Engineer: The target is the sigma factor-like helix-turn-helix DNA-binding protein from Pseudomonadota: MGTQHEHEYRIEELERKVAGLQRQMSIQRAIQNKDRSEIQRRLRDLEIKAAVERGLPQKEVAKIYDLSAARVSQIYREARKKA

The starting binder is: SEELLKEIDELLAQLSPEEQEEADSLVNAAVSGSVPASEIIKEIKKLAKKDPEVAKLIVKILRAFAKLFEDPDLEDLADKLEDLVDEYEAEAAQ

Predicted complex (target, then binder):
């Protein structure tokens, strides 16, 4: 039992709850996609290390991989530490 | 962190349902590495021309995810996108 205004209020409340759940699901999807990308990142970092070691300027490598030169420098330093 | 998750939720809540779908698509593409960063930049550029405030919100969402994941690659992308959106915002303001 309820008036038209009570039904409209309850519908609006449900819509807000659904919107909130949809945002939470979107956040969880991003988290899952991040976890799945780790292997591809490690491969890319190995490729960057190899390119720099072949003598490519780090600015050129940055352009190829759509990264900043600073990020390429960081990747290279981190990859060398593991050697 | 719970604070970054709350920030992301609050930013998403400022978008319409259609804008949230676009944000979700761009975020997942960037996070997964499924498309080159240049394609993400191209899409944000199109959006910034149409609605710089929406583009700014989406970039803030990307930055929050970059902090959440502690992902330097995503931080780098967010830096480039922020500069891009600021340029279009300045042009729109005259």
């Amino acid at each position: 039992m309820g008036t038209q205004h009570e039904h409209e209020y309850r519908i609006e409340e449900l819509e807000r709850k659904v919107a909130g759940l949809q945002r939470q699901m979107s956040i969880q999807r991003a988290i899952q996609n991040k976890d799945r990308s780790e292997i591809q990142r490690r491969l890319r970092d190995l490729e960057i290390k190899a390119a720099v070691e072949r003598g490519l300027p780090q600015k050129e490598v940055a352009k190829i991989y759509d990264l900043s030169a600073a990020r390429v420098s960081q990747i290279y330093r981190e990859a060398r530490k593991k050697a | 962190s719970e604070e970054l998750l709350k920030e992301i939720d609050e930013l998403l809540a400022q978008l319409s349902p259609e804008e949230q779908e676009e944000a979700d698509s761009l975020v997942n593409a960037a996070v997964s590495g499924s498309v080159p960063a240049s394609e993400i930049i191209k899409e944000i550029k199109k959006l910034a021309k149409k609605d710089p405030e929406v583009a700014k919100l989406i970039v803030k969402i990307l930055r929050a995810f970059a902090k959440l994941f502690e992902d330097p690659d995503l931080e780098d992308l967010a830096d480039k996108l922020e500069d891009l959106v600021d340029e279009y915002e300045a042009e729109a303001a005259q």

Analyst: All structures and outcomes here are a structural model's unverified predictions, not measurements.

Engineer: Binder Ile8, in helix 1, touches target Ile27; binder Phe69, in helix 4, touches target Ile31 and Lys34. After I8V+F69S, is predicted binding more or less avid?

Analyst: Much less avid, with no reliable pose. Both swaps shrink hydrophobic side chains, probably weakening the packing.

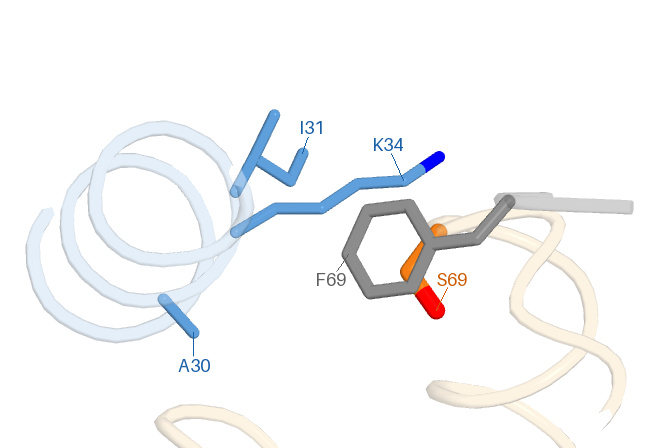
F69S near target Ala30, Ile31 and Lys34, with the old side chain gray, the new one orange and target residues blue. Each close-up shows one of several predicted models, with close polar atoms joined by dashes; the discussion ignores those that don't recur across predictions.

Engineer: Binder Val31, in helix 2, meets target Asn33, Lys34 and Ser37. Lys80, in helix 5, grazes target Asp66, Leu67 and Ser68. Would you expect V31I+K80R to bind more strongly or weakly?

Analyst: More strongly, so both swaps stay. Ile31 adds target Ala30, perhaps filling spare room, while Arg80 still only grazes. Neither is tested alone.

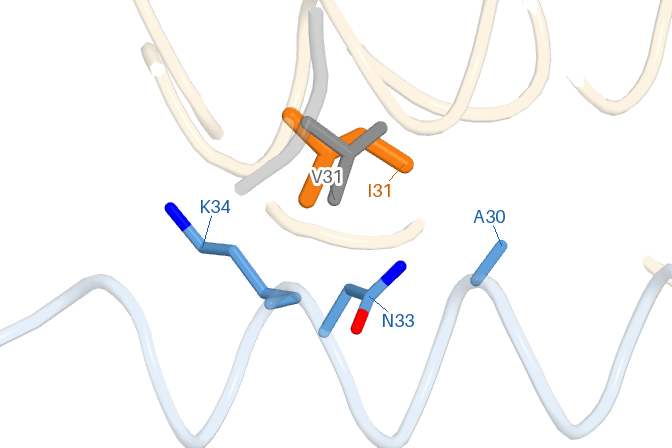
V31I with target Ala30, Asn33 and Lys34.

Engineer: Binder Asp24, in helix 2, hydrogen-bonds to target Ser26 and pairs with Arg29. The binder's loop residue Asp71 pairs with target Lys34 and Arg41. True or false: D24E+D71Y favors predicted binding.

Analyst: False; it strongly disfavors it, leaving no dependable pose. Tyrosine lacks the charge for salt bridges, and glutamate may overreach.

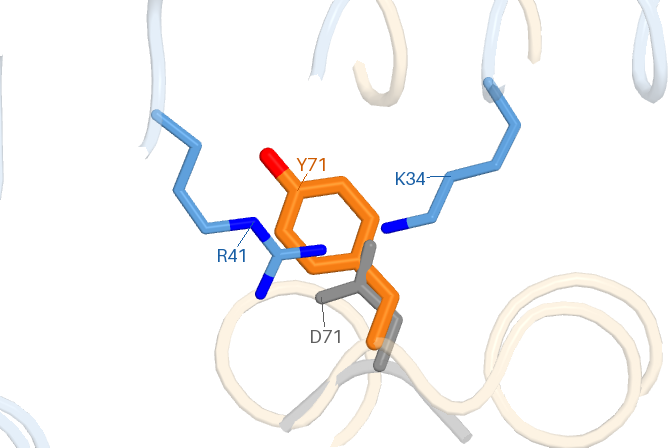
D71Y overlaid on the earlier pose, with target Lys34 and Arg41.

Engineer: Binder Gly33, in a loop, and Glu87, in helix 5, have no steady target contact. Does G33M+E87K make the modelled association less stable?

Analyst: No, more stable, and both carry forward. Met33 lies against target Arg41 and Arg44, plausibly covering their hydrocarbon stems. Lys87 makes no steady contact, though it could contribute indirectly.

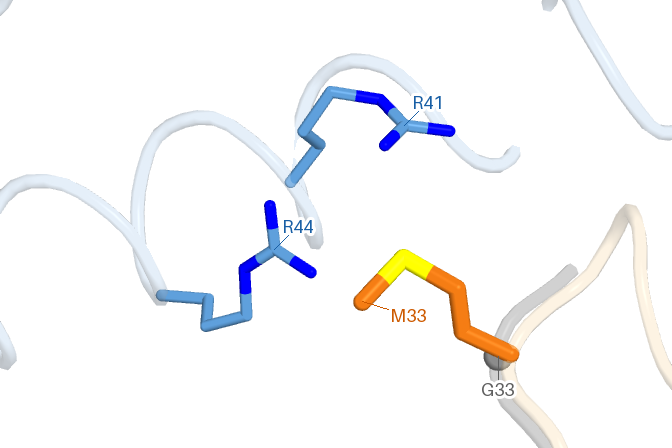
G33M with target Arg41 and Arg44.

Engineer: Binder Ile31 meets target Ala30, Asn33, Lys34 and Ser37; Phe65, in helix 4, covers target Ile27 and Ala30. Pick the word for predicted binding with I31F+F65Y: stronger or weaker?

Analyst: Weaker, by far. Phe31 loses target Asn33, Tyr65 loses target Ala30, and helix 1's contacts rearrange. The added bulk may shift the fit.

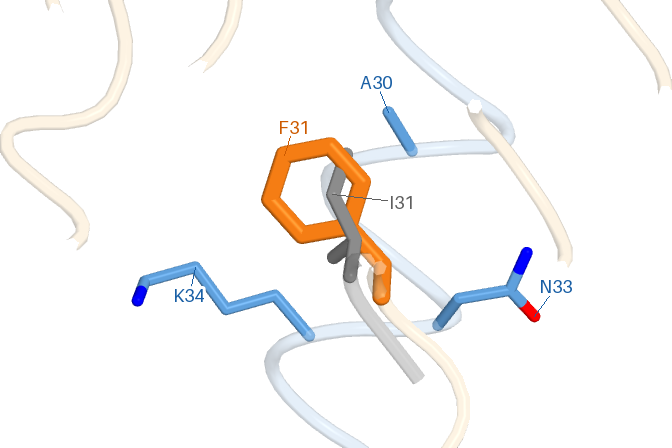
I31F with target Ala30, Asn33 and Lys34.

Engineer: Back to binder Asp24, which holds target Ser26 and Arg29. What is the predicted consequence of D24Y?

Analyst: Decline. Tyr24 rests on target Ser26 and hydrogen-bonds to the Arg23 backbone, but that apparently cannot replace the lost salt bridge.

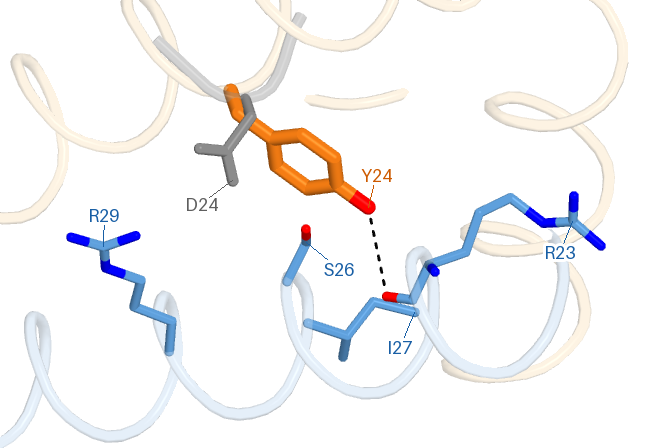
D24Y with target Arg23, Ser26, Ile27 and Arg29.

Engineer: Binder Asp73, in helix 5, forms salt bridges with target Arg41, Arg44 and Arg71. After D73W, is modelled binding more or less avid?

Analyst: Less avid, it seems. Trp73 leans on target Arg44 and Leu67, but the bridges vanish, as does binder Asp71's to target Lys34. This arginine cluster appears to prefer negative charge.

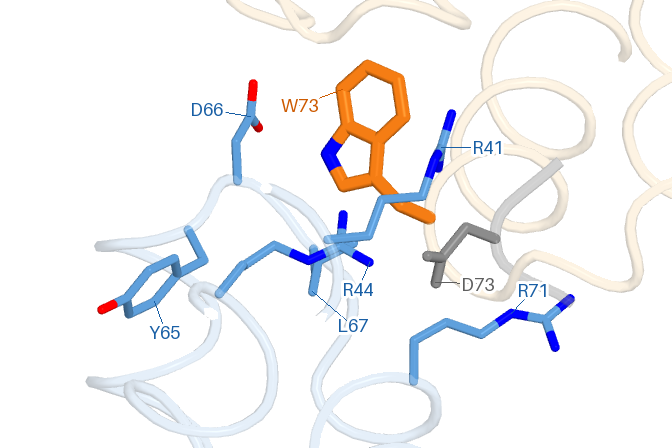
D73W with target Arg41, Arg44, Leu67 and Arg71.

Engineer: Binder Asn28, in helix 2, touches target Ala30 and hydrogen-bonds to Asn33. Would N28Q give a stronger or weaker predicted binder?

Analyst: Stronger, making it the best design so far. Gln28 keeps those contacts, touches target Arg29, and hydrogen-bonds to the backbone of target Ser26 and Ala30. The extra methylene probably brings its amide within reach.

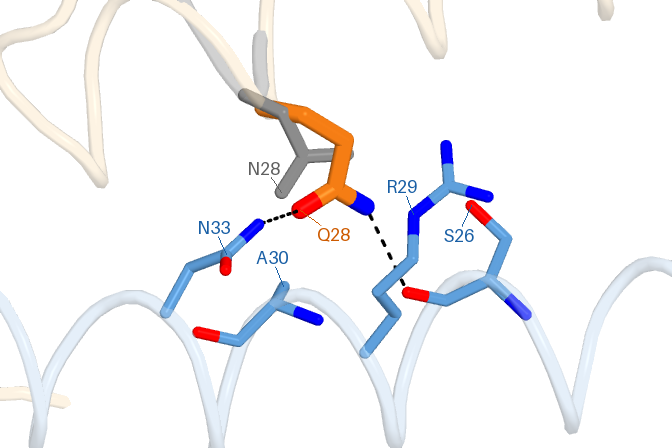
N28Q with target Ser26, Arg29, Ala30 and Asn33.

Engineer: Binder Gln28 has that network, and Met33 now touches target Ser37, Arg41 and Arg44. True or false: Q28H+M33L favors predicted binding.

Analyst: False; it disfavors it. His28 keeps only target Asn33, and Leu33 only target Arg41. Both positions may need long, flexible side chains.

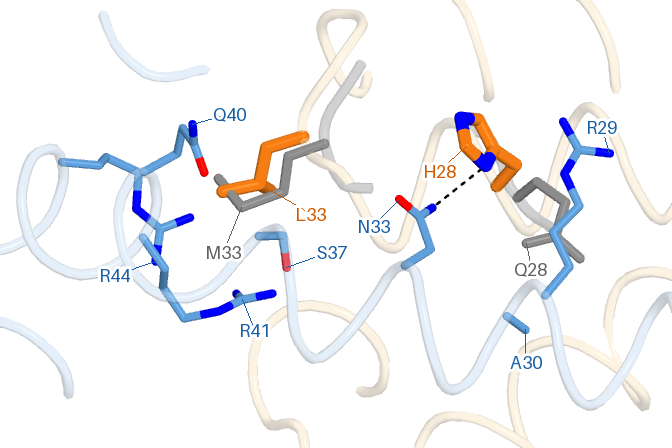
Q28H+M33L with target Arg29, Ala30, Asn33, Ser37, Arg41 and Arg44.

Engineer: Binder Asp9, in helix 1, pairs with target Arg23, and Arg80 now pairs with target Asp66. Does D9P+R80I make the modelled association less stable?

Analyst: Yes, far less, and the pose is uncertain. Neither replacement can form a salt bridge, and proline may disrupt the helix.

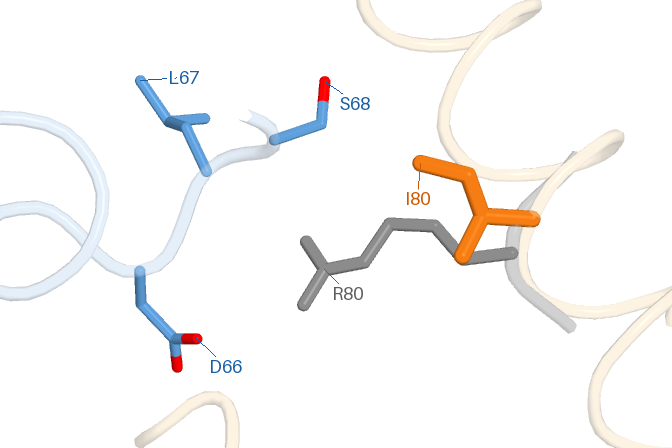
R80I overlaid on the earlier pose, with target Asp66, Leu67 and Ser68.

Engineer: Binder Leu12, in helix 1, touches target Arg23. Is predicted binding with L12W stronger or weaker?

Analyst: Neither; about equal, so leucine stays. Trp12 also reaches target Ser26 and Ile27, but the wider contact brings no evident gain.

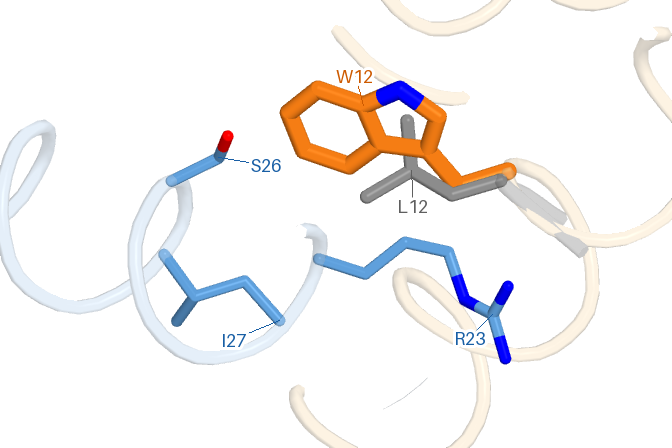
L12W with target Arg23, Ser26 and Ile27.

Engineer: Binder Leu5, in helix 1, brushes target Ile27. Asp76, in helix 5, hydrogen-bonds to target Ser68 and touches Arg71. A verdict on the expected effect of L5M+D76N?

Analyst: Decline. Met5 settles against target Ile27, but Asn76 loses steady contact, and binder Arg80 loses its bond to the target Asp66 backbone. A charged acceptor may hold this loop better.

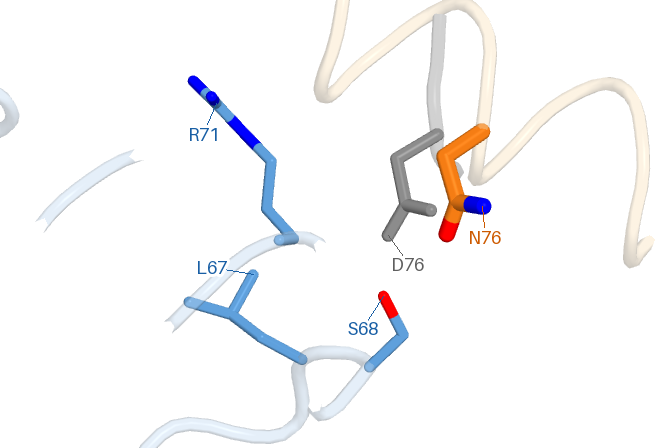
D76N with target Leu67, Ser68 and Arg71.

Engineer: Binder Ser38, in helix 3, hydrogen-bonds to target Asp66 through backbone and side chain; Phe65 covers target Ile27 and Ala30. After S38K+F65L, is predicted binding more or less avid?

Analyst: Less avid. Lys38 keeps only the backbone bond, forming no salt bridge, and Leu65 just skims target Ala30. Either loss could be responsible.

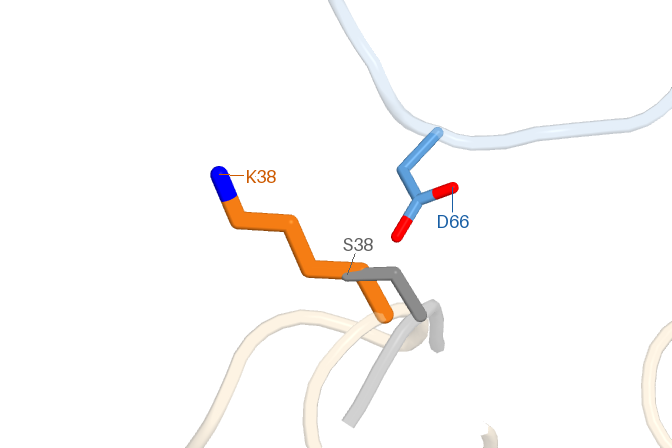
S38K with target Asp66.

Engineer: Binder Gln28 bonds to target Ser26, Ala30 and Asn33; Pro72, in helix 5, touches target Arg71. Would Q28W+P72W give a stronger or weaker predicted binder?

Analyst: Much weaker, with no trustworthy pose. The tryptophans may crowd the interface, and an indole cannot reproduce glutamine's hydrogen bonding.

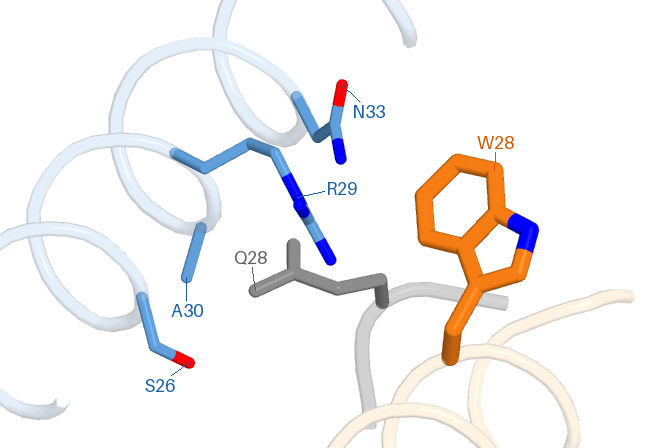
Q28W overlaid on the earlier pose, with target Ser26, Arg29, Ala30 and Asn33.

Engineer: Again, binder Leu5 brushes target Ile27 and Pro72 touches target Arg71. True or false: L5I+P72D favors predicted binding.

Analyst: False; it disfavors it. Ile5 packs against target Ile27 and Asp72 adds a hydrogen bond to target Gln74, yet binder Gln28 loses its bonds to the target backbone. That distant loss may outweigh the local gains.

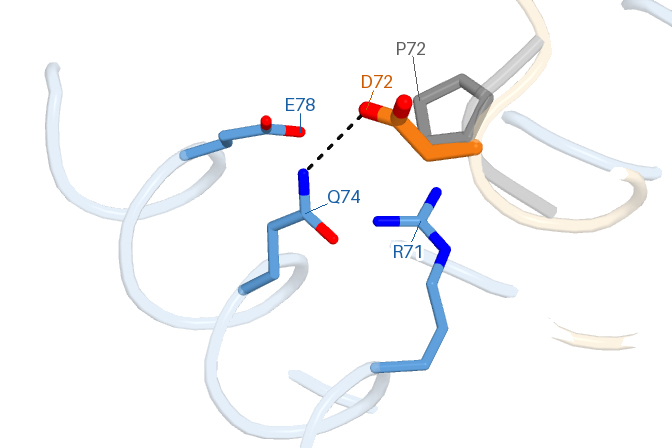
P72D with target Arg71, Gln74 and Glu78.

Engineer: Binder Asp71 pairs with target Lys34, and Asp73 with target Arg44 and Arg71. Does D71F+D73H make the modelled association less stable?

Analyst: Yes, much less. Phe71 only grazes target Glu38, His73 has no steady partner, and binder Gln28's network partly unravels. Removing both acids likely leaves this basic surface unmatched.

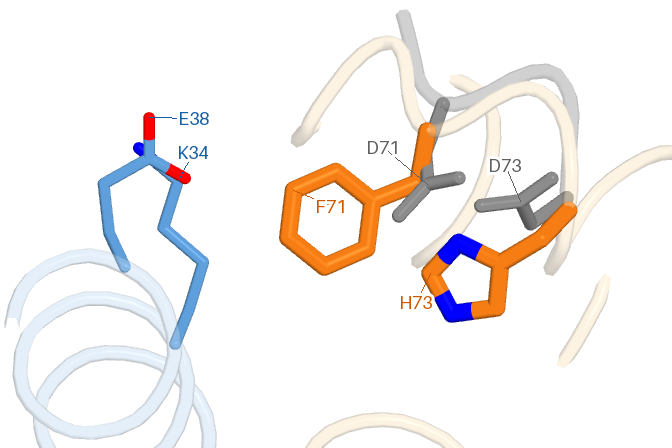
D73H+D71F with target Lys34 and Glu38, the old binder overlaid on the new pose.

Engineer: Binder Ile8 touches target Ile27, and Asp24 holds target Ser26 and Arg29. Is predicted binding with I8G+D24P stronger or weaker?

Analyst: Far weaker, and no pose is convincing. The swaps remove a hydrophobic side chain and a charge, and both glycine and proline tend to destabilize helices.

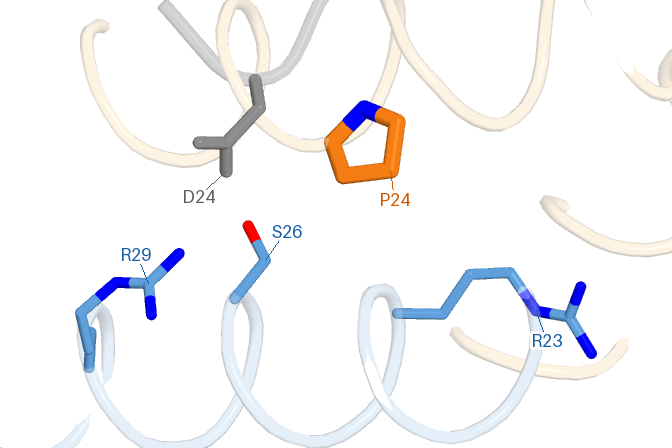
D24P with target Arg23, Ser26 and Arg29.

Engineer: Binder Gln28 bonds to target Ser26, Ala30 and Asn33, and Ser38 to target Asp66. A verdict on the predicted effect of Q28A+S38M?

Analyst: Decline, and a steep one. Ala28 hardly reaches target Asn33, and Met38 retains only the backbone bond. Losing the polar side chains probably loosens both sites.

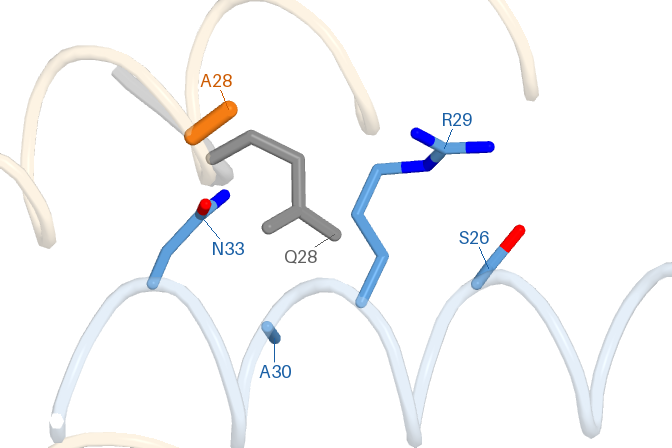
Q28A with target Ser26, Arg29, Ala30 and Asn33.

Engineer: Binder Ala37, in helix 3, touches target Asp66 and bonds to it through the backbone. Leu84, in helix 5, has no steady target contact. After A37P+L84A, is modelled binding more or less avid?

Analyst: More avid, so both are kept. Pro37 still touches target Asp66 but loses the hydrogen bond, and Ala84 has no steady partner. The contacts don't explain the gain.

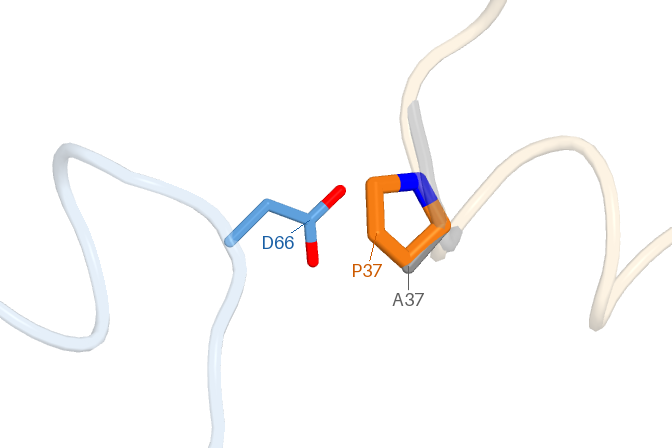
A37P with target Asp66.

Engineer: Which design is best overall?

Analyst: That one, carrying N28Q+V31I+G33M+A37P+K80R+L84A+E87K. It has a confidently modelled interface and is predicted to bind far better than the start: SEELLKEIDELLAQLSPEEQEEADSLVQAAISMSVPPSEIIKEIKKLAKKDPEVAKLIVKILRAFAKLFEDPDLEDLADRLEDAVDKYEAEAAQ

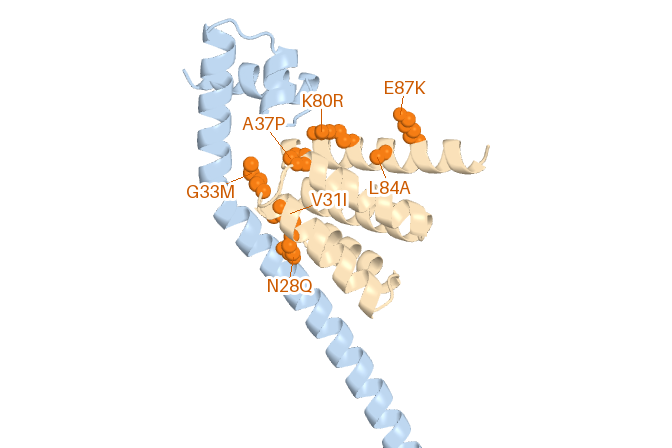
The final complex, target pale blue and binder pale orange, with changed side chains as orange spheres.

Engineer: What does this target want from a binder?

Analyst: The predictions favor acids facing its basic helix: binder Asp9 at target Arg23, Asp24 at Arg29, Asp71 at Lys34 and Arg41, and Asp73 at the arginine cluster. Binder Ile8, Ile31, Phe65 and Phe69 supply hydrophobic packing around target Ile27, Ala30 and Ile31, while Met33 covers arginine stems. Binder Gln28 offers an amide long enough to reach the target backbone, and binder Ser38, Asp76 and Arg80 hold the target loop from Asp66 to Ser68.

The predictions argue against trading those acids for aromatics, shrinking the hydrophobic residues, adding bulk at binder positions 28, 31 or 65, or putting proline mid-helix. Most swaps come in pairs, so the clearest evidence is for binder Asp24, Gln28 and Asp73.